Mutating an antibody against the nickel-binding domain of a NikR protein

The site posed a problem of mixed chemistry. Its helical surface placed acidic side chains beside hydrophobic ones and neutral amides, with a strand and loops along the margin. A binder had to cover the nonpolar surface while satisfying polar groups that would otherwise bond to water. The target was a protein containing the C-terminal nickel-binding domain of the transcription factor NikR, from a Candidatus Lokiarchaeota archaeon, and the binder was an antibody Fv. All structures and binding effects were computed, and would need confirming by experiment.

Target sequence: MTAEEVEDAASYEISNNLVPVSKKILGNMIIVAPQENGVLKKLNKIETEFKQQIISKNQMYNPKSISIFLVFEGSIQELQEIVVEINSIKEIKNFRYLIIN

Starting antibody: VH: QVQLVQSGAEVKKPGASVKVSCKASGYTFTSLYSHWVRQAPGQGLEWMGTINLYNGNTNYAQKFQGRVSMTRDTSTSTVYMELSSLRYEDTAVYYCARNRDGSAGISRRRAVSALAYWGQGTLVTVSS VL: QSVLTQPASVSGSPGQSITISCTGTSSDIGLLDYLSWYQQHPGKAPKLMIYEATKRPSGVSSRFSGSKSGNTASLTISGLQAEDEADYYCFSYLIVIPGVFGGGTKLTVL

A model of the two together, with the target as the first chain:
Amino acid sequence: MTAEEVEDAASYEISNNLVPVSKKILGNMIIVAPQENGVLKKLNKIETEFKQQIISKNQMYNPKSISIFLVFEGSIQELQEIVVEINSIKEIKNFRYLIIN
Amino acid sequence: QVQLVQSGAEVKKPGASVKVSCKASGYTFTSLYSHWVRQAPGQGLEWMGTINLYNGNTNYAQKFQGRVSMTRDTSTSTVYMELSSLRYEDTAVYYCARNRDGSAGISRRRAVSALAYWGQGTLVTVSS
Amino acid sequence: QSVLTQPASVSGSPGQSITISCTGTSSDIGLLDYLSWYQQHPGKAPKLMIYEATKRPSGVSSRFSGSKSGNTASLTISGLQAEDEADYYCFSYLIVIPGVFGGGTKLTVL
Repeated sequence: MTAEEVEDAASYEISNNLVPVSKKILGNMIIVAPQENGVLKKLNKIETEFKQQIISKNQMYNPKSISIFLVFEGSIQELQEIVVEINSIKEIKNFRYLIIN
Repeated sequence: QVQLVQSGAEVKKPGASVKVSCKASGYTFTSLYSHWVRQAPGQGLEWMGTINLYNGNTNYAQKFQGRVSMTRDTSTSTVYMELSSLRYEDTAVYYCARNRDGSAGISRRRAVSALAYWGQGTLVTVSS
Repeated sequence: QSVLTQPASVSGSPGQSITISCTGTSSDIGLLDYLSWYQQHPGKAPKLMIYEATKRPSGVSSRFSGSKSGNTASLTISGLQAEDEADYYCFSYLIVIPGVFGGGTKLTVL
């Protein structure tokens, strides 16, 4: 645990800054949701959790729903996480995303 | 315990379509994704695609784009895979599978990548 | 496009330990953290043996263990038994990355 993390030689790696760099994923996301407080609260919580990876957000009003457009930048693990969370909201009308890099 | 029961074996002619069903029963029905995996005689496993059980969104392997359609009926806990324009090389056992049931947000985020529950398989034979 | 490479076959005697490798060709995006292993006996559906590269579901014998190092995941079976004779597949799937199975490894118990 902690002792093993100390032995990770993090201080040793500092002098040789050649750690492999993970590829960042740039993606566009479109979410169509009903204008219902419970759904919007769930979406707001997700947006707050991933605030550092959401580099822009726009939204547009439809007669019965809201369309949210996100630009996402992060690791593949972070992309997996936000996609799973959005897909866990049963009330979402549509959710689509596209990796652009 | 989750059980996945698939429809019975089918014999089809080249050019036809086949629709395989997979009905879930048991205690845990909170898996997010249903997968379809096929296995030609004497061959390995081949991933075909997924359907999100909450919203119906699909993601297909490029090889099957345009020929595969996955749908779900939430009222009967059943998913369907339809493969059109059948060829001899589509002869295979077709499996449905579902991811592990996540118990927490973090657990759910990782659980979707593992196929914990499998149907018994459906043999589809394409023969003239 | 991801590819998972496994040896076509491995063999061992009862009581021995054997290791089956699964080597990716993908970039440094961490796909092995989500890798799973499946056992398939003839005529049967696959069974999940290892998930998240190293974790064992309840009901799977502790003789089965998973590990990863670099771009290679490994399934190790200790105390080999006749019932372990089967085909073994590694699998990688993230929602945004198409699923891919390794080619499979036939384990023979001599």

Antibody residues carry H: or L: for the heavy or light chain and are numbered sequentially along each; target residues have no prefix. Each round was compared with the baseline, the best design up to that point, which was initially the starting antibody.

Round 1 introduced L:I95Y in CDR-L3. The isoleucine had rested against Val83 and Val84, with its backbone hydrogen-bonded to Gln80. In complex with the target, this was predicted to be an affinity-reducing mutation. The variant could not be placed reliably, but a plausible reading was that an aromatic ring needed more room than the helix surface allowed.

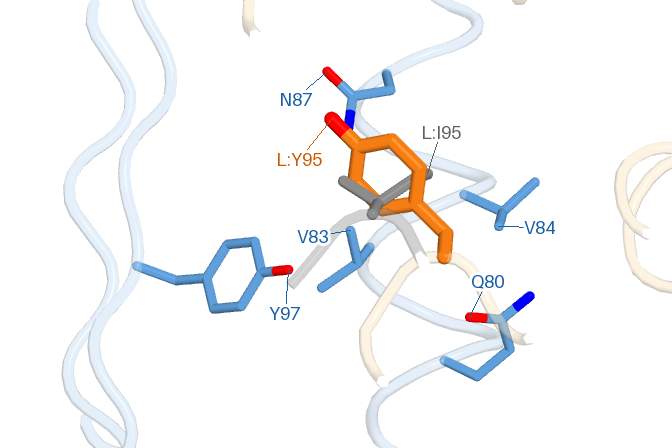
L:I95Y near Gln80, Val83 and Val84, with the old side chain gray, the new one orange and target residues blue. Only one of the repeated predictions is pictured each time, with dashes for its possible hydrogen bonds; the text counts only contacts that most of the models share.

Round 2 combined L:D28S/L:L94G. The aspartate had no lasting target contact, while the leucine lay against Gln80. The variant was predicted to bind less strongly than the baseline. Its binding geometry was uncertain. Glycine would remove the leucine's contact surface and loosen CDR-L3, although the aspartate's loss could also have mattered.

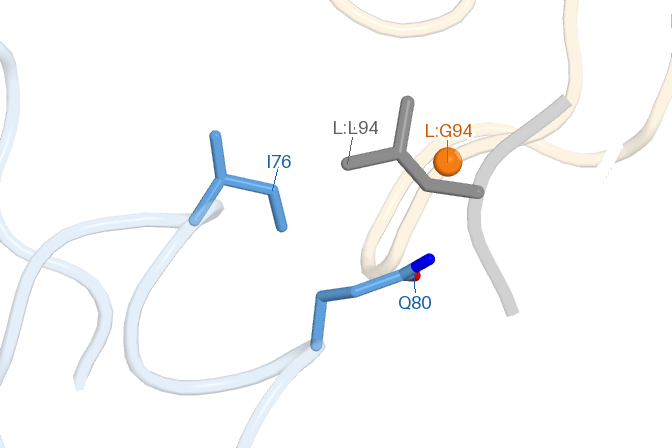
L:L94G near Ile76 and Gln80, with the variant laid onto the earlier pose.

Round 3 made H:Y33H/H:R109N/L:V96F. H:Tyr33 had hydrogen-bonded to Asn87, and L:Val96 had touched Ile76, Leu79 and Tyr97. H:Arg109, in CDR-H3, had formed salt bridges with Glu49, Glu81 and Glu85 and a backbone hydrogen bond to Gln80. Predicted affinity declined from the baseline, and no dependable pose emerged. A short, neutral asparagine could not replace those salt bridges, but the altered ring at H:33 or added bulk at L:96 might also have been responsible.

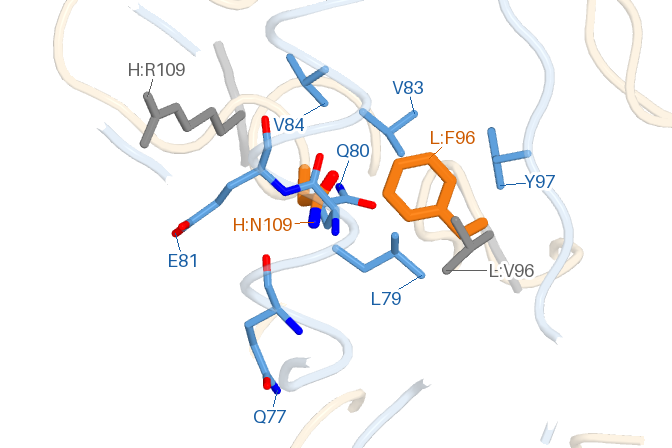
H:R109N/L:V96F near Leu79, Glu81 and Tyr97, with the variant laid onto the earlier pose.

Round 4 tested H:Y54K/H:N55R/H:R109K. In CDR-H2, the tyrosine had lain against Ser88 and Lys90 and the asparagine had hydrogen-bonded to Asn87; the arginine had engaged the glutamate cluster. The combination was computed to reduce affinity, leaving the arrangement unresolved. Lysine kept the charge at H:109 but lacked the broad guanidinium group suited to bridging carboxylates. The new CDR-H2 cations may also have been unwelcome near Lys90.

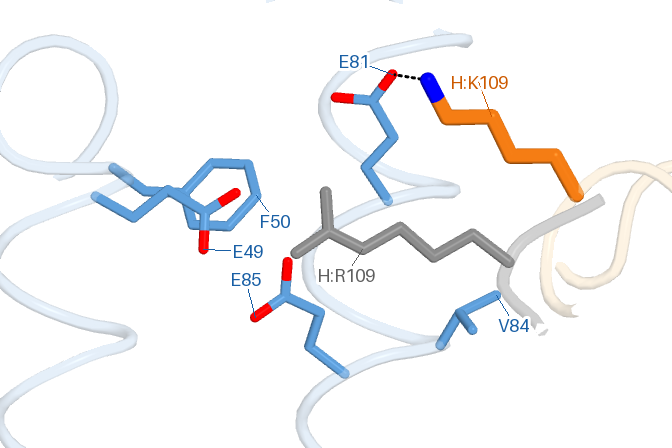
H:R109K near Glu49, Glu81 and Glu85.

Round 5 altered CDR-H3 with H:G105P/H:R108I. The glycine had made no stable contact, and the arginine had only grazed Val84 and Ser88. Modelled binding was weaker than the baseline's, with no trustworthy placement. Such marginal contacts did not explain the loss. Proline might have distorted the loop, or isoleucine might have suited the acidic surroundings poorly.

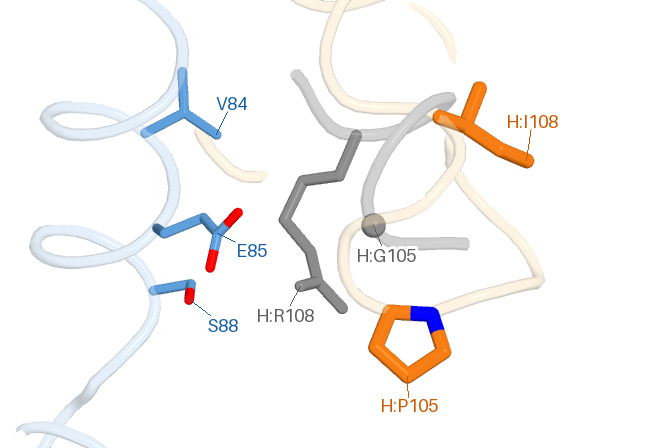
H:G105P/H:R108I near Val84, Glu85 and Ser88.

Round 6 introduced H:L32F/H:R109L/H:S113T. The leucine had brushed Val84, Asn87 and Ser88, the arginine had paired with the glutamates, and the serine had hydrogen-bonded to Gln80. Expected affinity fell below the baseline, and the complex was poorly defined. Leucine at H:109 could mimic the arginine's hydrocarbon stem but not its charge, a likely cost that could not be separated from the other mutations.

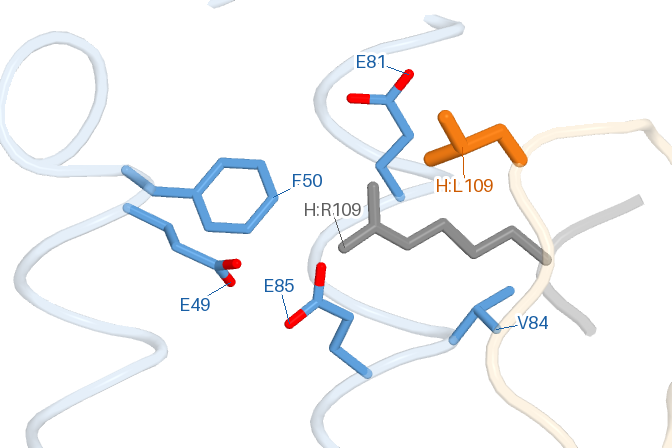
H:R109L near Glu49, Val84 and Glu85.

Round 7 combined H:Y54A/H:S113G/L:L94D. The tyrosine had covered Ser88 and Lys90, while the serine and leucine had both met Gln80. Together these were predicted to be affinity-reducing mutations. Without a credible pose, the cause could only be inferred: alanine and glycine gave up contact surface, and aspartate brought negative charge toward an already acidic helix.

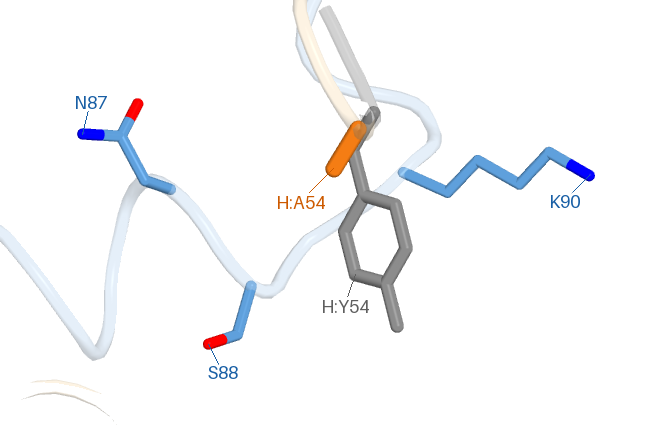
H:Y54A near Asn87, Ser88 and Lys90, with the variant laid onto the earlier pose.

Round 8 made H:S113A/L:D33G/L:I95L. The serine had bonded to Gln80, the aspartate had no persistent contact, and the isoleucine had sat on Val83 and Val84. The variant was expected to bind less tightly than the baseline, and its orientation remained in doubt. Leucine branches farther from the backbone than isoleucine and may have fitted less well, though the other mutations could have contributed.

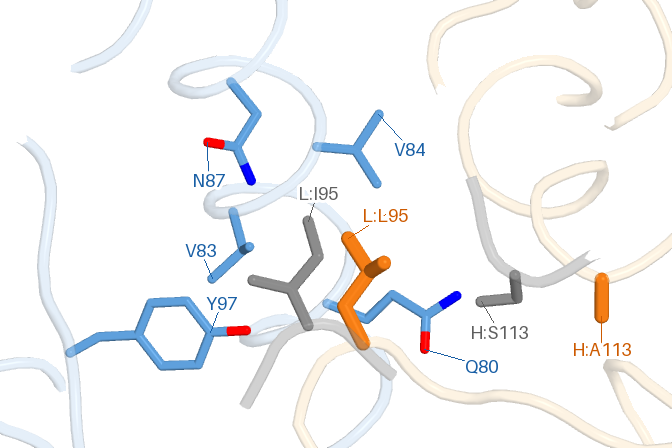
H:S113A/L:I95L near Gln80, Val83 and Val84.

Round 9 tested H:S34A/H:A111G/L:I95A. Neither heavy-chain residue had engaged the target steadily, whereas the isoleucine had contacted Gln80, Val83 and Val84. Predicted affinity improved, and the variant became the baseline. L:Ala95 lost the valine contacts, but its backbone now bonded to Tyr97 as well as Gln80. H:Arg108 gained a hydrogen bond to Ser88, and H:Ser113 lost its bond to Gln80. A smaller residue may have let CDR-L3 settle closer, although the heavy-chain mutations, still making no steady contact, could have helped indirectly.

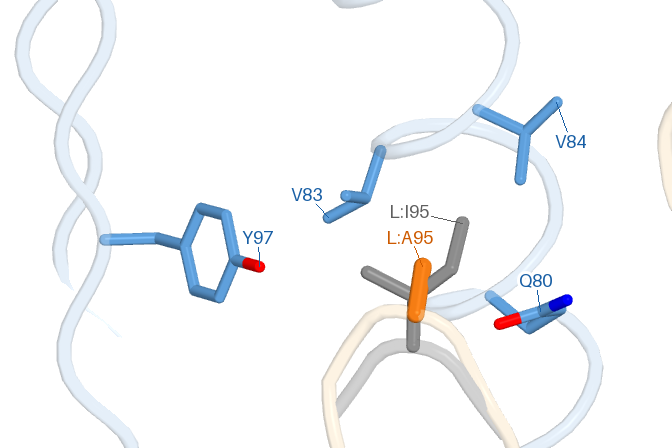
L:I95A near Gln80, Val83, Val84 and Tyr97.

Round 10 changed CDR-L1 with L:G30R/L:Y34E. The glycine had skimmed Gln77, and the tyrosine had leaned on Gln77 and Gln80. The pair was computed to reduce affinity greatly, and no convincing complex resulted. Glutamate probably replaced the ring's broad surface poorly, while arginine may have crowded the space that glycine had left open.

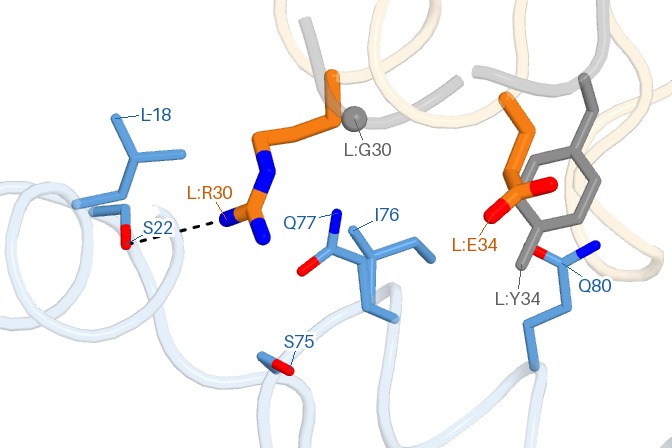
L:G30R/L:Y34E near Ile76, Gln77 and Gln80.

Round 11 introduced H:N52L/H:Y54N/H:S113H. The asparagine had hydrogen-bonded to Asn87, the tyrosine had rested on Ser88 and Lys90, and the serine now scarcely reached Gln80. Binding was predicted to be far weaker than the baseline's, with no well-supported pose. Losing both an amide partner and an aromatic surface plausibly undermined CDR-H2, and histidine may have added crowding.

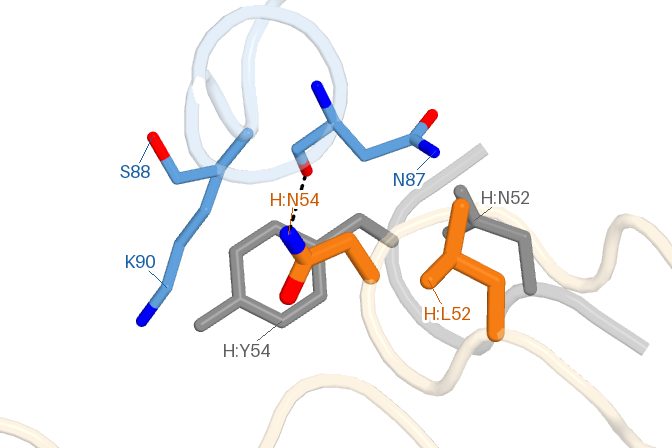
H:N52L/H:Y54N near Asn87, Ser88 and Lys90.

Round 12 made the single mutation L:A95V, at a residue whose backbone had bonded to Gln80 and Tyr97. Computed affinity rose above the baseline, and the valine was carried forward. It preserved those bonds and restored contact with Val83 and Val84, although H:Arg108 parted from Ser88. The gain was attributable to this position, where a compact, branched side chain apparently filled the space without displacing the backbone.

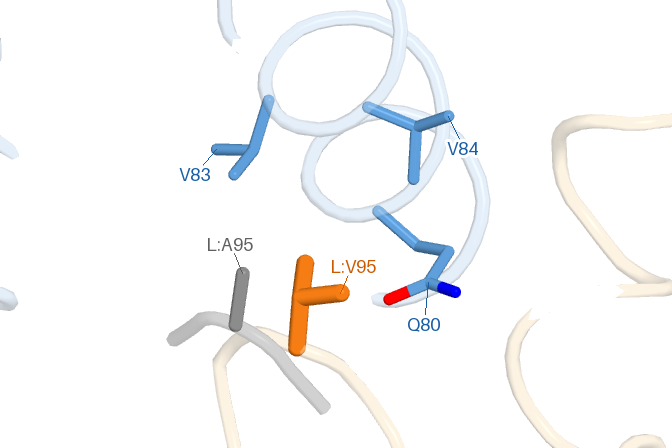
L:A95V near Gln80, Val83 and Val84.

Round 13 combined H:L32P/H:G105S. The leucine had by then lain against Asn87, and the glycine had no regular target contact. The pair was predicted to enhance affinity and entered the baseline. The pose shifted, with H:Pro32 only brushing Asn87 and H:Ser105 only brushing Glu85. H:Tyr33 settled against Asn87, and H:Tyr54 gained contact with Ile89 and a backbone hydrogen bond to Lys93, while H:Asn52 lost its bond to the Asn87 backbone. The benefit therefore seemed indirect, perhaps because either mutation restrained its loop.

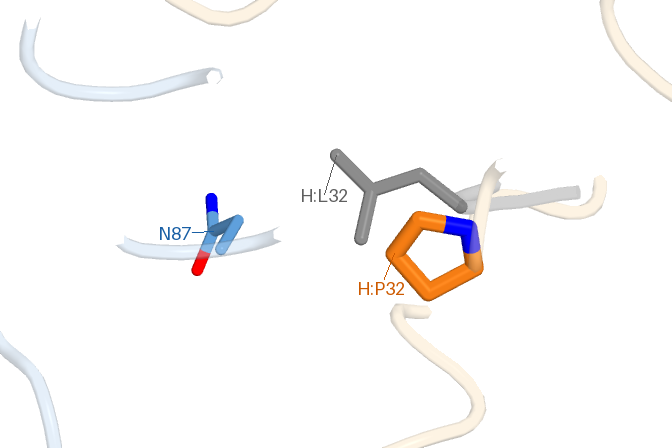
H:L32P near Asn87, with the old binder laid onto the new pose.

Round 14 tested H:N55R/H:R108A/L:L94A. In the baseline, the asparagine touched Lys93, the arginine lay on Val84 and formed a salt bridge with Glu85, and the leucine met Gln80. The variant was predicted to bind much less strongly. In a shifted pose, H:Arg55 hydrogen-bonded to Asn87 and to the backbones of Asn87, Ile89 and Ile92. L:Ala94 still touched Gln80, and L:Val96 gained a backbone bond to it. However, H:Ala108 made no steady contact, H:Tyr33 no longer rested on Asn87, and the bonds from H:Tyr54 to Lys93 and H:Asn57 to Phe95 disappeared. The new hydrogen bonds apparently did not repay these losses.

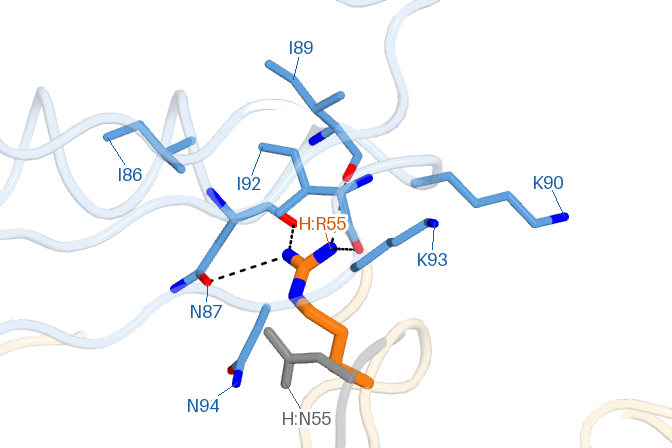
H:N55R near Asn87, Ile89, Ile92 and Lys93.

Round 15 introduced H:R108P alone, replacing the arginine that engaged Val84 and Glu85. Modelled affinity declined from the baseline. Proline only grazed those residues, and the pose moved, so that H:Arg109 gained a salt bridge with Glu81 but lost its backbone bond to Gln80. Both the missing charge and proline's constraint on the loop were plausible causes.

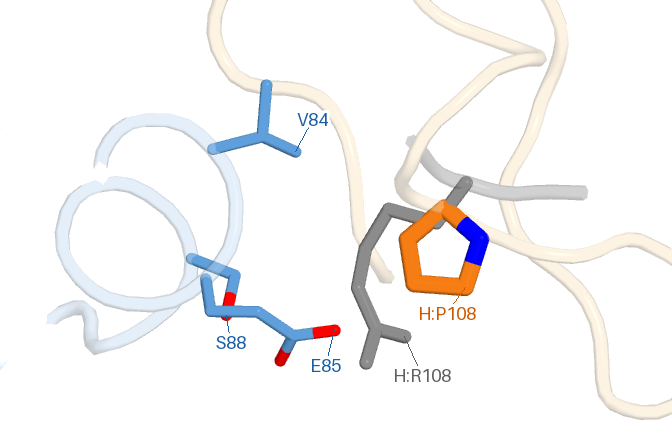
H:R108P near Val84, Glu85 and Ser88.

Round 16 made H:R109G/L:S27I/L:L94V. The arginine had bridged Glu49 and Glu85 and lain along Glu81, the serine had faintly touched Pro20, and the leucine had contacted Gln80. The combination was predicted to be strongly affinity-reducing. H:Gly109 retained only the backbone bond to Gln80, L:Val94 still met Gln80, and L:Ile27 found no stable partner. As the pose shifted, H:Asn55 gained a bond to Asn87, but it and H:Tyr54 lost their hold on Lys93, and H:Arg108 left Val84. The missing salt bridges were the likeliest, though not an isolated, cause.

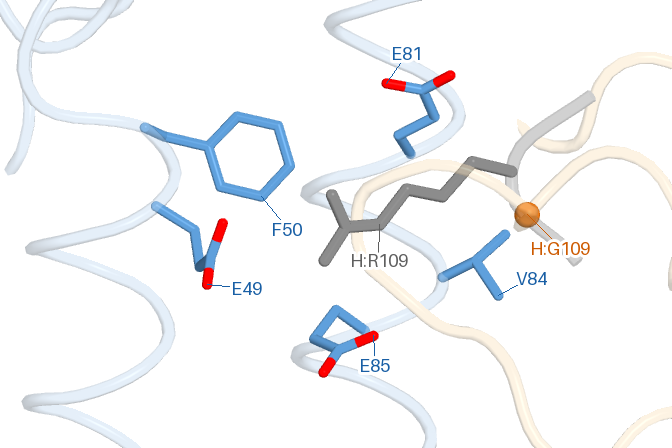
H:R109G near Glu49, Glu81 and Glu85.

The best design was that of round 13, which carried H:L32P/H:S34A/H:G105S/H:A111G/L:I95V. Its interface was modelled with confidence, and its predicted binding was far better than that of the starting antibody.

Final antibody: VH: QVQLVQSGAEVKKPGASVKVSCKASGYTFTSPYAHWVRQAPGQGLEWMGTINLYNGNTNYAQKFQGRVSMTRDTSTSTVYMELSSLRYEDTAVYYCARNRDGSASISRRRGVSALAYWGQGTLVTVSS VL: QSVLTQPASVSGSPGQSITISCTGTSSDIGLLDYLSWYQQHPGKAPKLMIYEATKRPSGVSSRFSGSKSGNTASLTISGLQAEDEADYYCFSYLVVIPGVFGGGTKLTVL

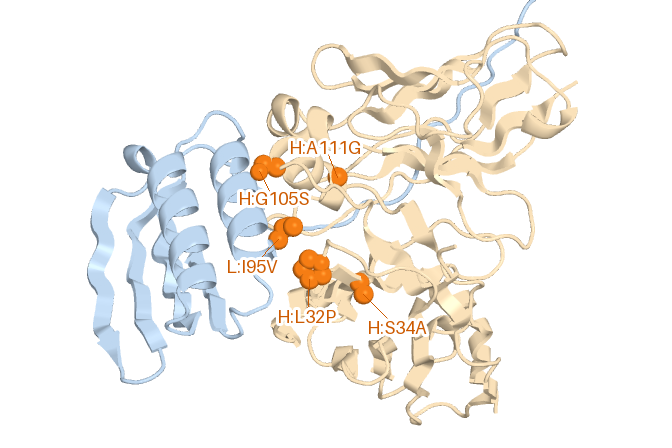
The whole final complex, with the target pale blue, the binder pale orange and side chains differing from the start as orange spheres.

The predictions favored arginines at H:108 and H:109 facing the target's acidic patch, the former pairing with Glu85 and the latter with Glu49 and Glu85. Every variant that replaced either fared worse, although only H:R108P was tested alone. Over Ile76, Leu79, Val83 and Val84, they favored aliphatic side chains at L:95 to L:97 and H:112. Valine was preferred at L:95, where the backbone bonded to Gln80 and Tyr97, while L:Tyr34 covered Gln77 and Gln80 and L:Leu94 flanked Gln80. Around Asn87, the favored partners were the hydrogen-bonding H:Tyr33 and H:Asn52, with the H:Tyr54 ring extending to Lys90, H:Asn55 against Lys93, and H:Asn57 bonding to the Phe95 backbone and Arg96.

The predictions argued against aromatic bulk at L:95 and, less directly, against removing the contacting tyrosines, adding cations to CDR-H2, or placing acidic residues near Gln80. They favored preserving the charged and aromatic contacts while refining the fit with small side chains in the surrounding loops.